Scientist: What surface does this nanobody cover on its target, a TIGR04454 family lipoprotein from a Leptospiraceae bacterium? Both chains are numbered sequentially, without an antibody numbering scheme.

The target is: MKHLSLSILLLLAITVFNCKDQSVSSAECTPVVQSMLGNFGDMNPNATDEEKEKAKVMLTPVLQKECESGKYKLECLKSAKSIAELQNCKN

The starting nanobody is: QVQLVESGGGLVQAGDSLRLACAASGITFAAYSIGWFRQAPGKEREYIARIGWFGGSTYYADSVKGRYTISRDNAKNTAYLQMNSLKPEDTANYYCAAILLADGPFREELIDYWGQGTQVTVSS

Here is the predicted structure of the unmutated complex.
């Protein structure tokens, strides 16, 4: 039986440790979320100011959590100009 | 953990009405568009209705338009499907599904969560 070299064992350990490390920091997500929300009113021209404010308050933590989740391509989110583009950025 | 739980299914006669509910937990419900699907034995799953996130627009497939009404109560984290004038052809398992912030067609590949389904059986 042949022994695995130390280099092969290190490569295997590195790949195991690096699996699924796709989360995004809170600091990277804050400006992205604010950019998506900045265009919200333009997408819903029939909404009242009160309805827009309630939606922004509700959506801020939702979008922040989604951005941090690693489910989305961060560079895609950075260029998104609206909430509607979120689904186009999924991995 | 996120759950969508359907309820309100059962055995009814043709011409009857039924109201299905889709109760959500573990999500910010108002941010999710909710869709209903049904699957009859031996058939492909059919997309039948959608209500947009927050209180957005509705969609109905031609097979149910005029007979079904989708609604939501964001305070109760629940979506509803009112089914009127039921026919034997409406016999199926009914599933709710959720997509975050979707405003377009309810594409199955984008679905974040599925319910387990509730059986509706309409006898002639």
């Amino acid at each position: 039986m042949k022994h695995l070299s130390l280099s092969i064992l290190l490569l295997l350990a590195i790949t195991v440790f690096n699996c699924k490390d796709q989360s995004v920091s809170s600091a990277e997500c804050t400006p992205v979320v604010q950019s998506m929300l900045g265009n919200f009113g333009d997408m819903n021209p029939n909404a009242t100011d009160e309805e827009k404010e309630k939606a922004k308050v509700m959506l801020t933590p939702v979008l922040q959590k989604e951005c941090e989740s690693g489910k989305y391509k961060l560079e895609c989110l950075k260029s998104a100009k609206s909430i509607a583009e979120l689904q186009n950025c999924k991995n | 953990q996120v759950q969508l739980v359907e309820s309100g299914g059962g055995l009814v006669q043709a011409g009857d009405s039924l109201r299905l509910a889709c109760a959500a937990s573990g999500i910010t419900f108002a941010a999710y568009s909710i869709g209903w699907f049904r699957q009859a034995p031996g058939k492909e799953r059919e997309y039948i209705a959608r209500i947009g996130w927050f209180g957005g627009s509705t969609y109905y497939a031609d097979s149910v338009k005029g007979r079904y009404t989708i609604s939501r109560d964001n305070a109760k984290n629940t979506a509803y499907l009112q089914m009127n004038s039921l026919k034997p052809e409406d016999t199926a398992n009914y599933y709710c599904a959720a997509i975050l912030l979707a405003d377009g067609p309810f594409r199955e590949e984008l679905i974040d969560y599925w319910g387990q389904g509730t059986q509706v059986t309409v006898s002639s």

Colleague: It covers a mostly helical surface, where hydrophobic side chains lie beside polar and charged ones. All three binding loops, CDR1, CDR2 and CDR3, reach it. Every structure here is predicted, and every change in binding is computed from those structures rather than measured.

Scientist: The first trial makes two CDR3 mutations, p.Ile99Leu and p.Asp112Asn. What happens?

Colleague: The pair is predicted to weaken binding greatly. Binder Ile99 only grazes target Gln87, while binder Asp112 forms a salt bridge with target Lys90. The variant cannot be placed reliably on the target. Losing the negative charge is a plausible cause, but the mutations are not separated.

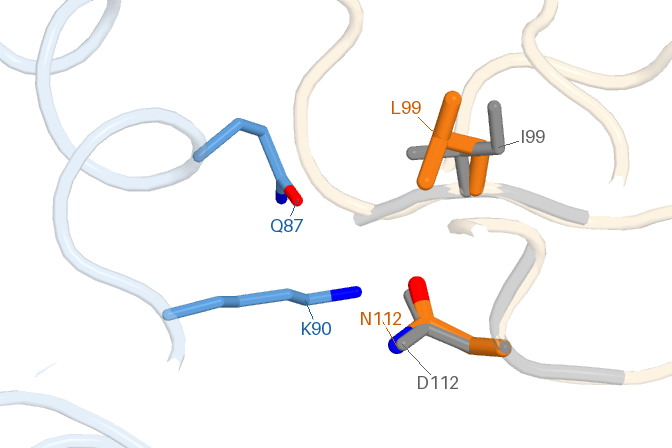
Mutations p.Ile99Leu and p.Asp112Asn are laid onto the earlier pose, with old side chains gray, new ones orange, and target Gln87 and Lys90 blue. Dashes in these pictures mark polar contacts in a single prediction; the discussion ignores those that don't recur across predictions.

Scientist: What about p.Leu110Ser with p.Asp112Gln, also in CDR3?

Colleague: That underperforms the start in silico by a wide margin. Originally both positions hold target Lys90, Leu110 through a backbone hydrogen bond and Asp112 through charge. The new contacts are uncertain, though neutral glutamine cannot make a salt bridge.

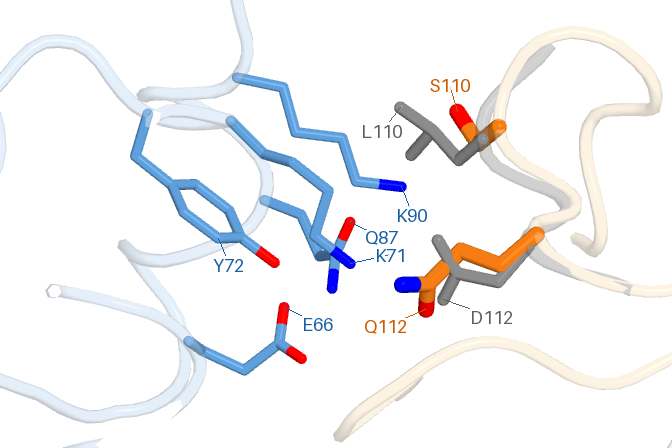
Mutations p.Leu110Ser and p.Asp112Gln are laid onto the earlier pose beside target Glu66, Lys71, Tyr72, Gln87 and Lys90.

Scientist: And p.Thr28Val in CDR1 with p.Leu110Ile?

Colleague: They are expected to reduce affinity, so the start remains the running best. Binder Thr28 rests against target Met58 and Val62. Valine keeps its shape but lacks its hydroxyl, while isoleucine moves a branch next to the backbone that bonds to target Lys90. Without a dependable pose, neither can be singled out.

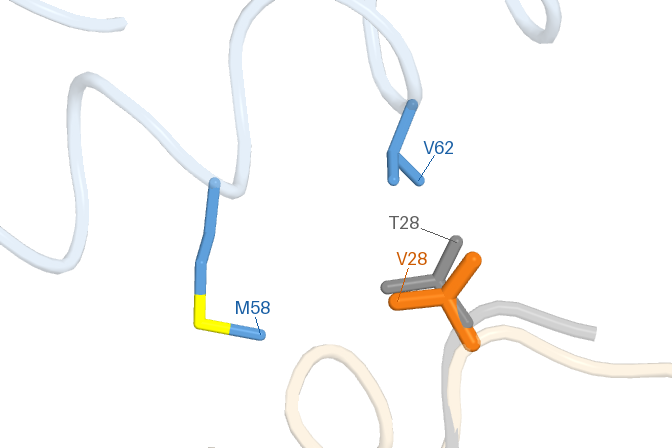
Mutation p.Thr28Val is shown with target Met58 and Val62.

Scientist: How does p.Leu110Ser fare alone?

Colleague: It outperforms the start in silico and becomes the running best. Serine keeps the backbone hydrogen bond to target Lys90, while binder Ala31 loses contact with target Val62, so the contacts don't explain the gain. The result does point to p.Asp112Gln as the problem in the second trial.

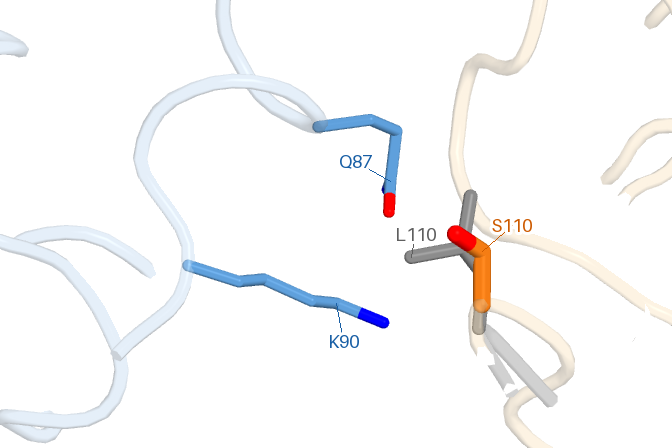
Mutation p.Leu110Ser is shown with target Gln87 and Lys90.

Scientist: What does p.Gly55Arg do in CDR2?

Colleague: It is predicted to strengthen binding and is carried forward. Glycine merely brushes target Asn44, whereas arginine hydrogen-bonds to the backbone of target Asn46 and forms a salt bridge with target Glu51. A long, positive side chain probably suits this exposed loop and its acidic neighbor.

Other contacts shift too. Binder Trp53 trades target Met43 for Met58, binder Phe54 moves from target Met58 to Phe40 and Asn44, and binder Leu100 loses target Val62.

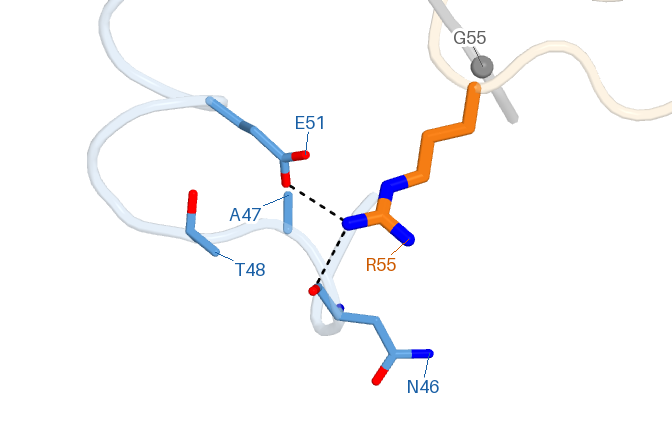
Mutation p.Gly55Arg is shown with target Asn46, Ala47, Thr48 and Glu51.

Scientist: What about p.Leu100Ile in CDR3?

Colleague: Here it is expected to reduce affinity sharply. Binder Leu100 lies against target Glu66 and Leu86, and its backbone hydrogen-bonds to target Gln87. Isoleucine is equally large and hydrophobic, yet no trustworthy pose emerges. Its different branching may matter in this particular version of the loop.

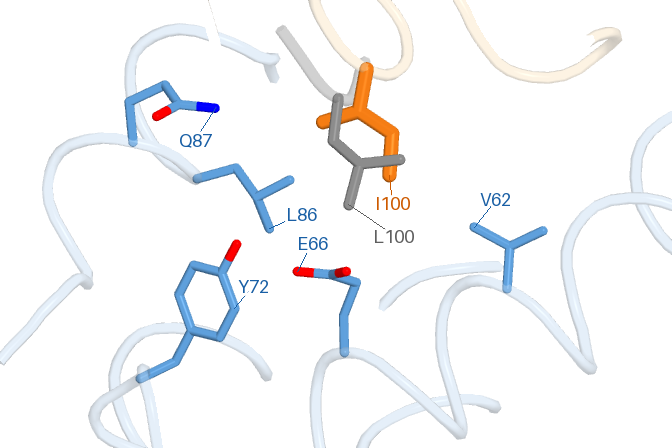
Mutation p.Leu100Ile is shown with target Val62, Glu66, Tyr72, Leu86 and Gln87.

Scientist: And next door, p.Leu101Tyr?

Colleague: In silico, it underperforms the running best badly. Binder Leu101 nestles against target Leu59 and Ile83, and the tyrosine variant has no reliable placement. That greasy site may have too little room for an aromatic ring.

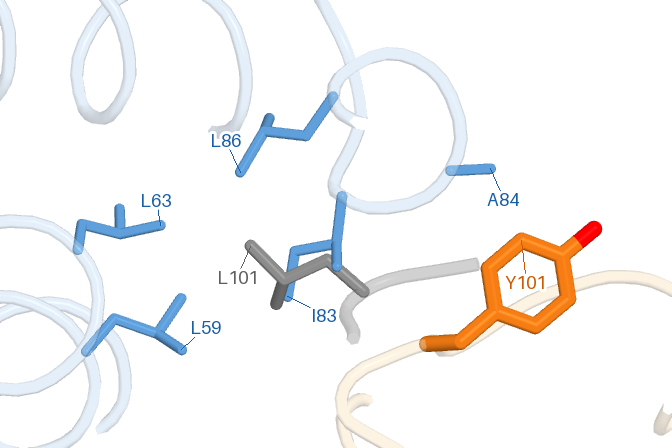
Mutation p.Leu101Tyr is shown with target Leu59, Leu63, Ile83, Ala84 and Leu86.

Scientist: How about p.Leu101Phe, the ring without the hydroxyl?

Colleague: It too is predicted to weaken binding greatly. Phenylalanine keeps target Leu59 and Ile83 and adds Val62 and Leu63, but binder Leu100 loses target Leu86. The ring may gain its contacts by displacing its neighbor, so touching more residues need not mean fitting better.

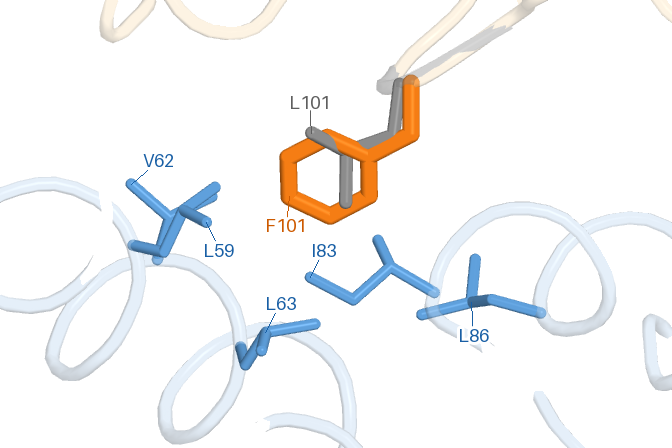
Mutation p.Leu101Phe is shown with target Leu59, Val62, Leu63, Ile83 and Leu86.

Scientist: What comes of p.Ala31Phe in CDR1?

Colleague: It is expected to reduce affinity substantially. The methyl group of binder Ala31 sits against target Met58. A ring probably crowds that helix, although the variant's position is too uncertain to show it.

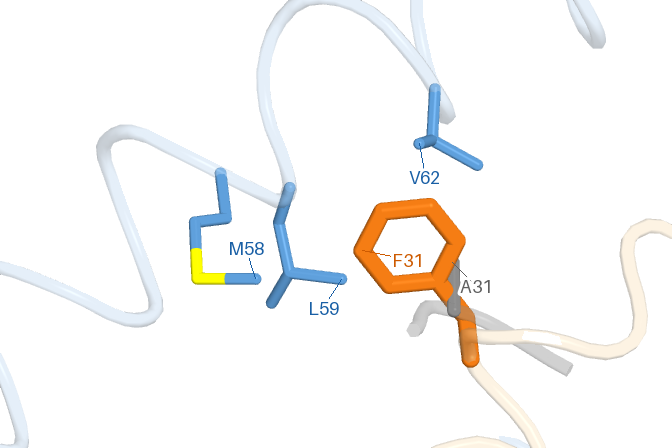
Mutation p.Ala31Phe is shown with target Met58, Leu59 and Val62.

Scientist: Back in CDR3, what about p.Leu100Thr?

Colleague: That underperforms heavily in silico, with no convincing pose. Threonine is shorter and more polar, so it may fail to replace leucine's packing against target Glu66 and Leu86.

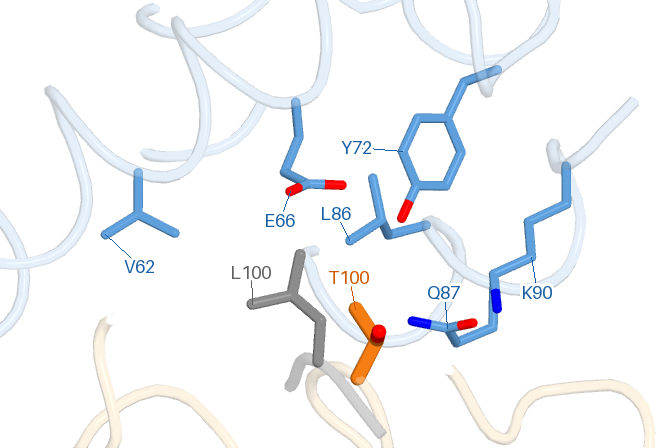
Mutation p.Leu100Thr is laid onto the earlier pose beside target Val62, Glu66, Tyr72, Leu86, Gln87 and Lys90.

Scientist: And p.Ala30Phe in CDR1?

Colleague: Binding is predicted to weaken severely. Binder Ala30 only skims target Met58, and where phenylalanine would sit is unresolved. A light contact need not imply spare room.

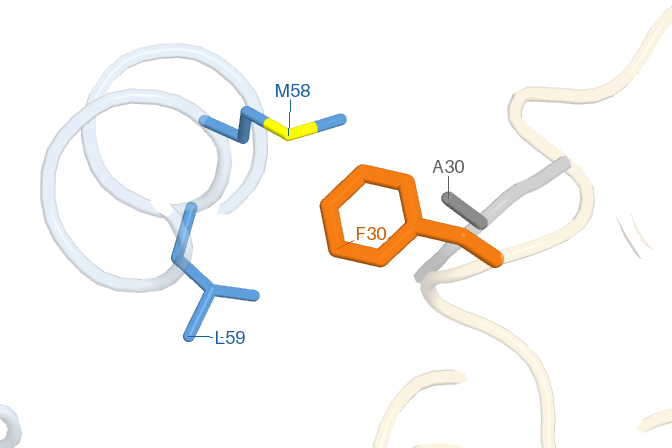
Mutation p.Ala30Phe is shown with target Met58 and Leu59.

Scientist: How does p.Thr28Ser do in the same loop?

Colleague: It is expected to reduce affinity greatly. Threonine contacts target Met58 and Val62, but serine, lacking its methyl group, hardly reaches Val62. Binder Tyr32 gains a hydrogen bond to target Glu66, while binder Phe54 loses target Asn44 and binder Leu101 loses target Ile83. That methyl may help seat the whole nanobody.

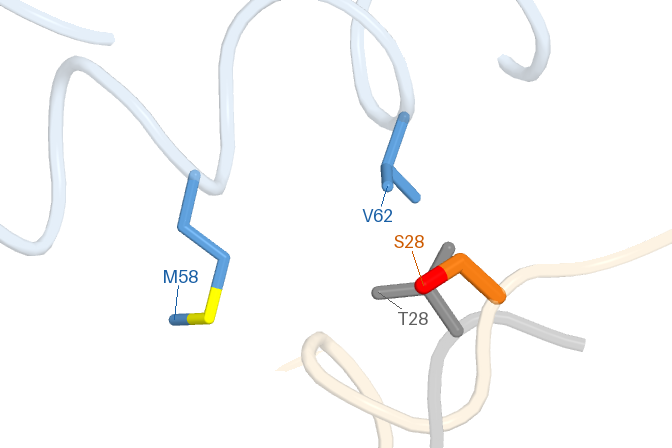
Mutation p.Thr28Ser is shown with target Met58 and Val62.

Scientist: What about p.Asp103Thr with p.Ser110Lys in CDR3?

Colleague: The pair is expected to enhance affinity and gives a new running best. Aspartate lightly touches target Ala84, whereas threonine has no lasting contact. Lysine keeps the backbone hydrogen bond to target Lys90 and adds a bond to the backbone of target Gln87. Binder Arg55 also settles against target Ala47. The added bond may help, but the credit belongs to the pair.

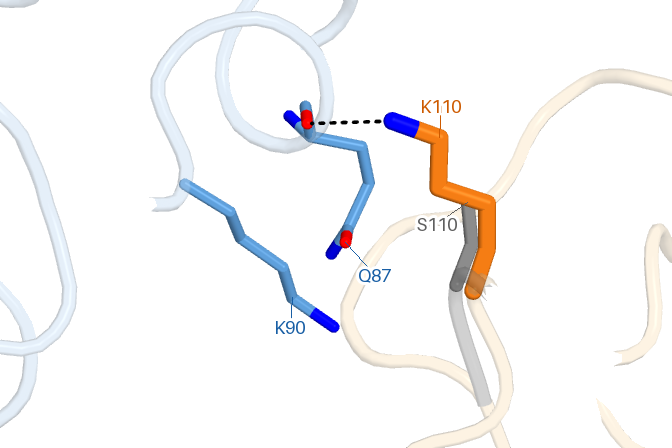
Mutation p.Ser110Lys is shown with target Gln87 and Lys90.

Scientist: And p.Thr103Glu, putting an acid back?

Colleague: Predicted binding is essentially unchanged, so threonine stays. Glutamate just reaches target Ala84, as aspartate does. This position seems peripheral and fairly indifferent to a negative charge.

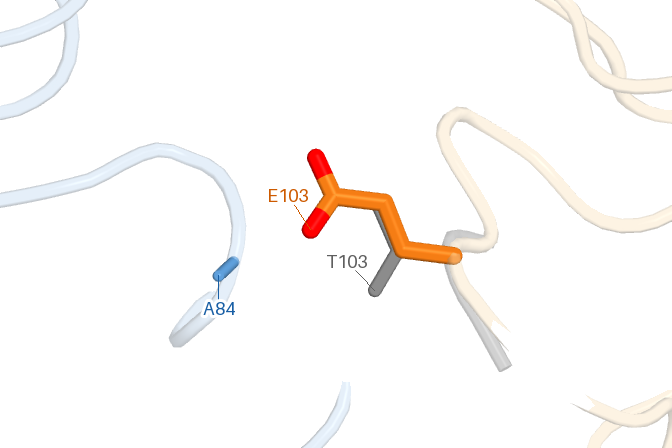
Mutation p.Thr103Glu is shown with target Ala84.

Scientist: What happens with p.Ala31Pro and p.Leu101Gly together?

Colleague: They underperform drastically in silico, leaving the pose undetermined. Glycine removes the side chain that meets target Leu59 and Ile83, and proline constrains CDR1 beside target Met58. Either could be responsible.

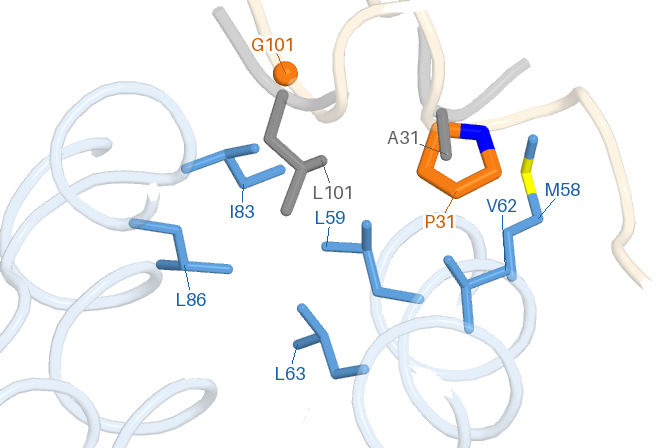
Mutations p.Ala31Pro and p.Leu101Gly are shown with target Met58, Leu59, Val62, Leu63, Ile83 and Leu86.

Scientist: And p.Leu100Ile with p.Lys110Arg?

Colleague: This pair is predicted to strengthen binding, and both mutations are kept. Isoleucine preserves leucine's contacts with target Glu66, Leu86 and Gln87. Arginine exchanges lysine's bonds to target Gln87 and Lys90 for a hydrogen bond to target Asn88.

The same isoleucine fares very poorly when the binder has Asp103 and Ser110, so its effect apparently depends on the rest of CDR3. Whether it helps here or is merely tolerated is unknown.

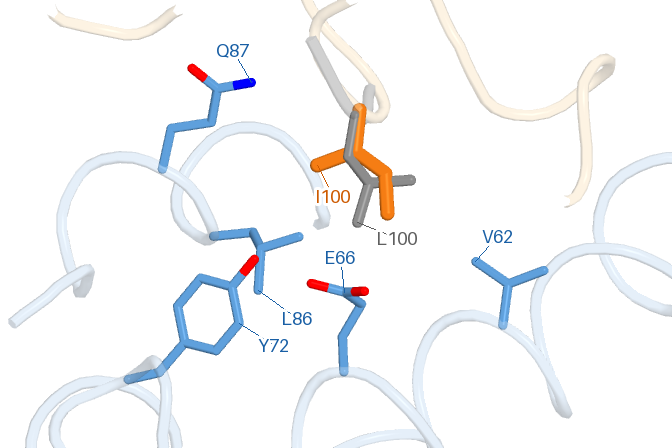
Mutation p.Leu100Ile is shown with target Val62, Glu66, Tyr72, Leu86 and Gln87.

Scientist: How about p.Ala31Leu with p.Arg110Asn?

Colleague: Together they are expected to reduce affinity steeply, and no credible placement is found. Leucine may crowd target Met58 and Val62, both now touching binder Ala31, and the shorter asparagine may miss target Asn88.

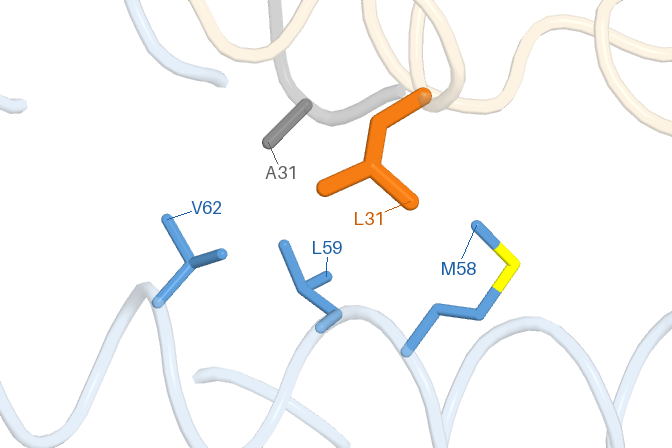
Mutation p.Ala31Leu is shown with target Met58, Leu59 and Val62.

Scientist: What do p.Arg55Ser and p.Asp112Asn do?

Colleague: They underperform the running best in silico by a large margin. Binder Arg55 lies along target Ala47 and pairs with target Glu51, while binder Asp112 pairs with target Lys90. The new pose is uncertain, but neutral replacements rule out both salt bridges, which plausibly explains the drop.

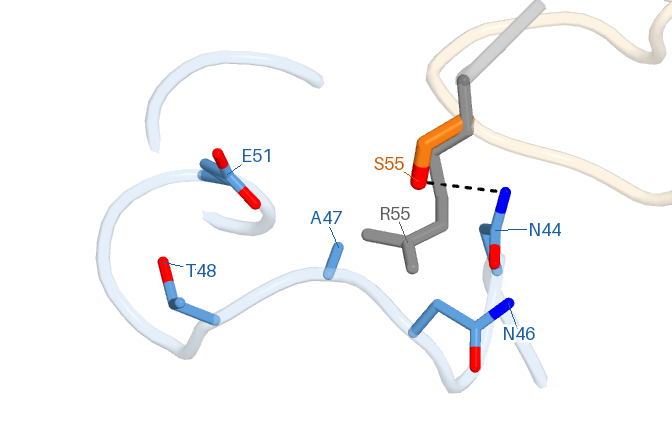
Mutation p.Arg55Ser is shown with target Asn44, Asn46, Ala47, Thr48 and Glu51.

Scientist: Which design is best overall?

Colleague: The one from the sixteenth trial, which differs from the start by p.Gly55Arg, p.Leu100Ile, p.Asp103Thr and p.Leu110Arg. It far outperforms the start in silico, and its interface is predicted with confidence.

Its sequence is: QVQLVESGGGLVQAGDSLRLACAASGITFAAYSIGWFRQAPGKEREYIARIGWFRGSTYYADSVKGRYTISRDNAKNTAYLQMNSLKPEDTANYYCAAIILATGPFREERIDYWGQGTQVTVSS

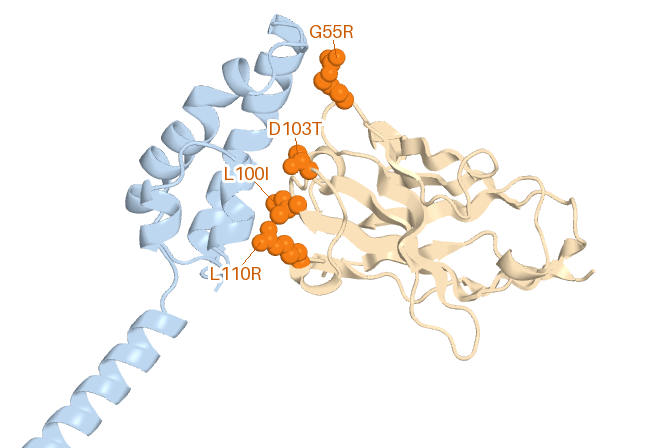
The whole final complex is shown with the target pale blue, the binder pale orange, and side chains that differ from the start as orange spheres.

Scientist: So what does this target want from a binder?

Colleague: The predictions favor a closely fitted hydrophobic center. Binder Thr28 and a small Ala31 meet target Met58 and Val62, and binder Leu101 meets target Leu59 and Ile83. Binder position 100 takes leucine or, depending on the surrounding loop, isoleucine against target Glu66 and Leu86. The binder's aromatic Trp53 and Phe54 cover the area around target Phe40, though no trial varies them.

Around that center, they favor complementary polar groups: binder Arg55 for target Glu51, binder Asp112 for target Lys90, and probably a long hydrogen-bond donor at binder position 110 for target Gln87 or Asn88. The evidence for those last two positions rests largely on paired mutations.

In the binder, the predictions disfavor bulky rings at 30, 31 and 101, trimming Thr28 to serine, threonine at 100, and combinations that neutralize the salt bridges.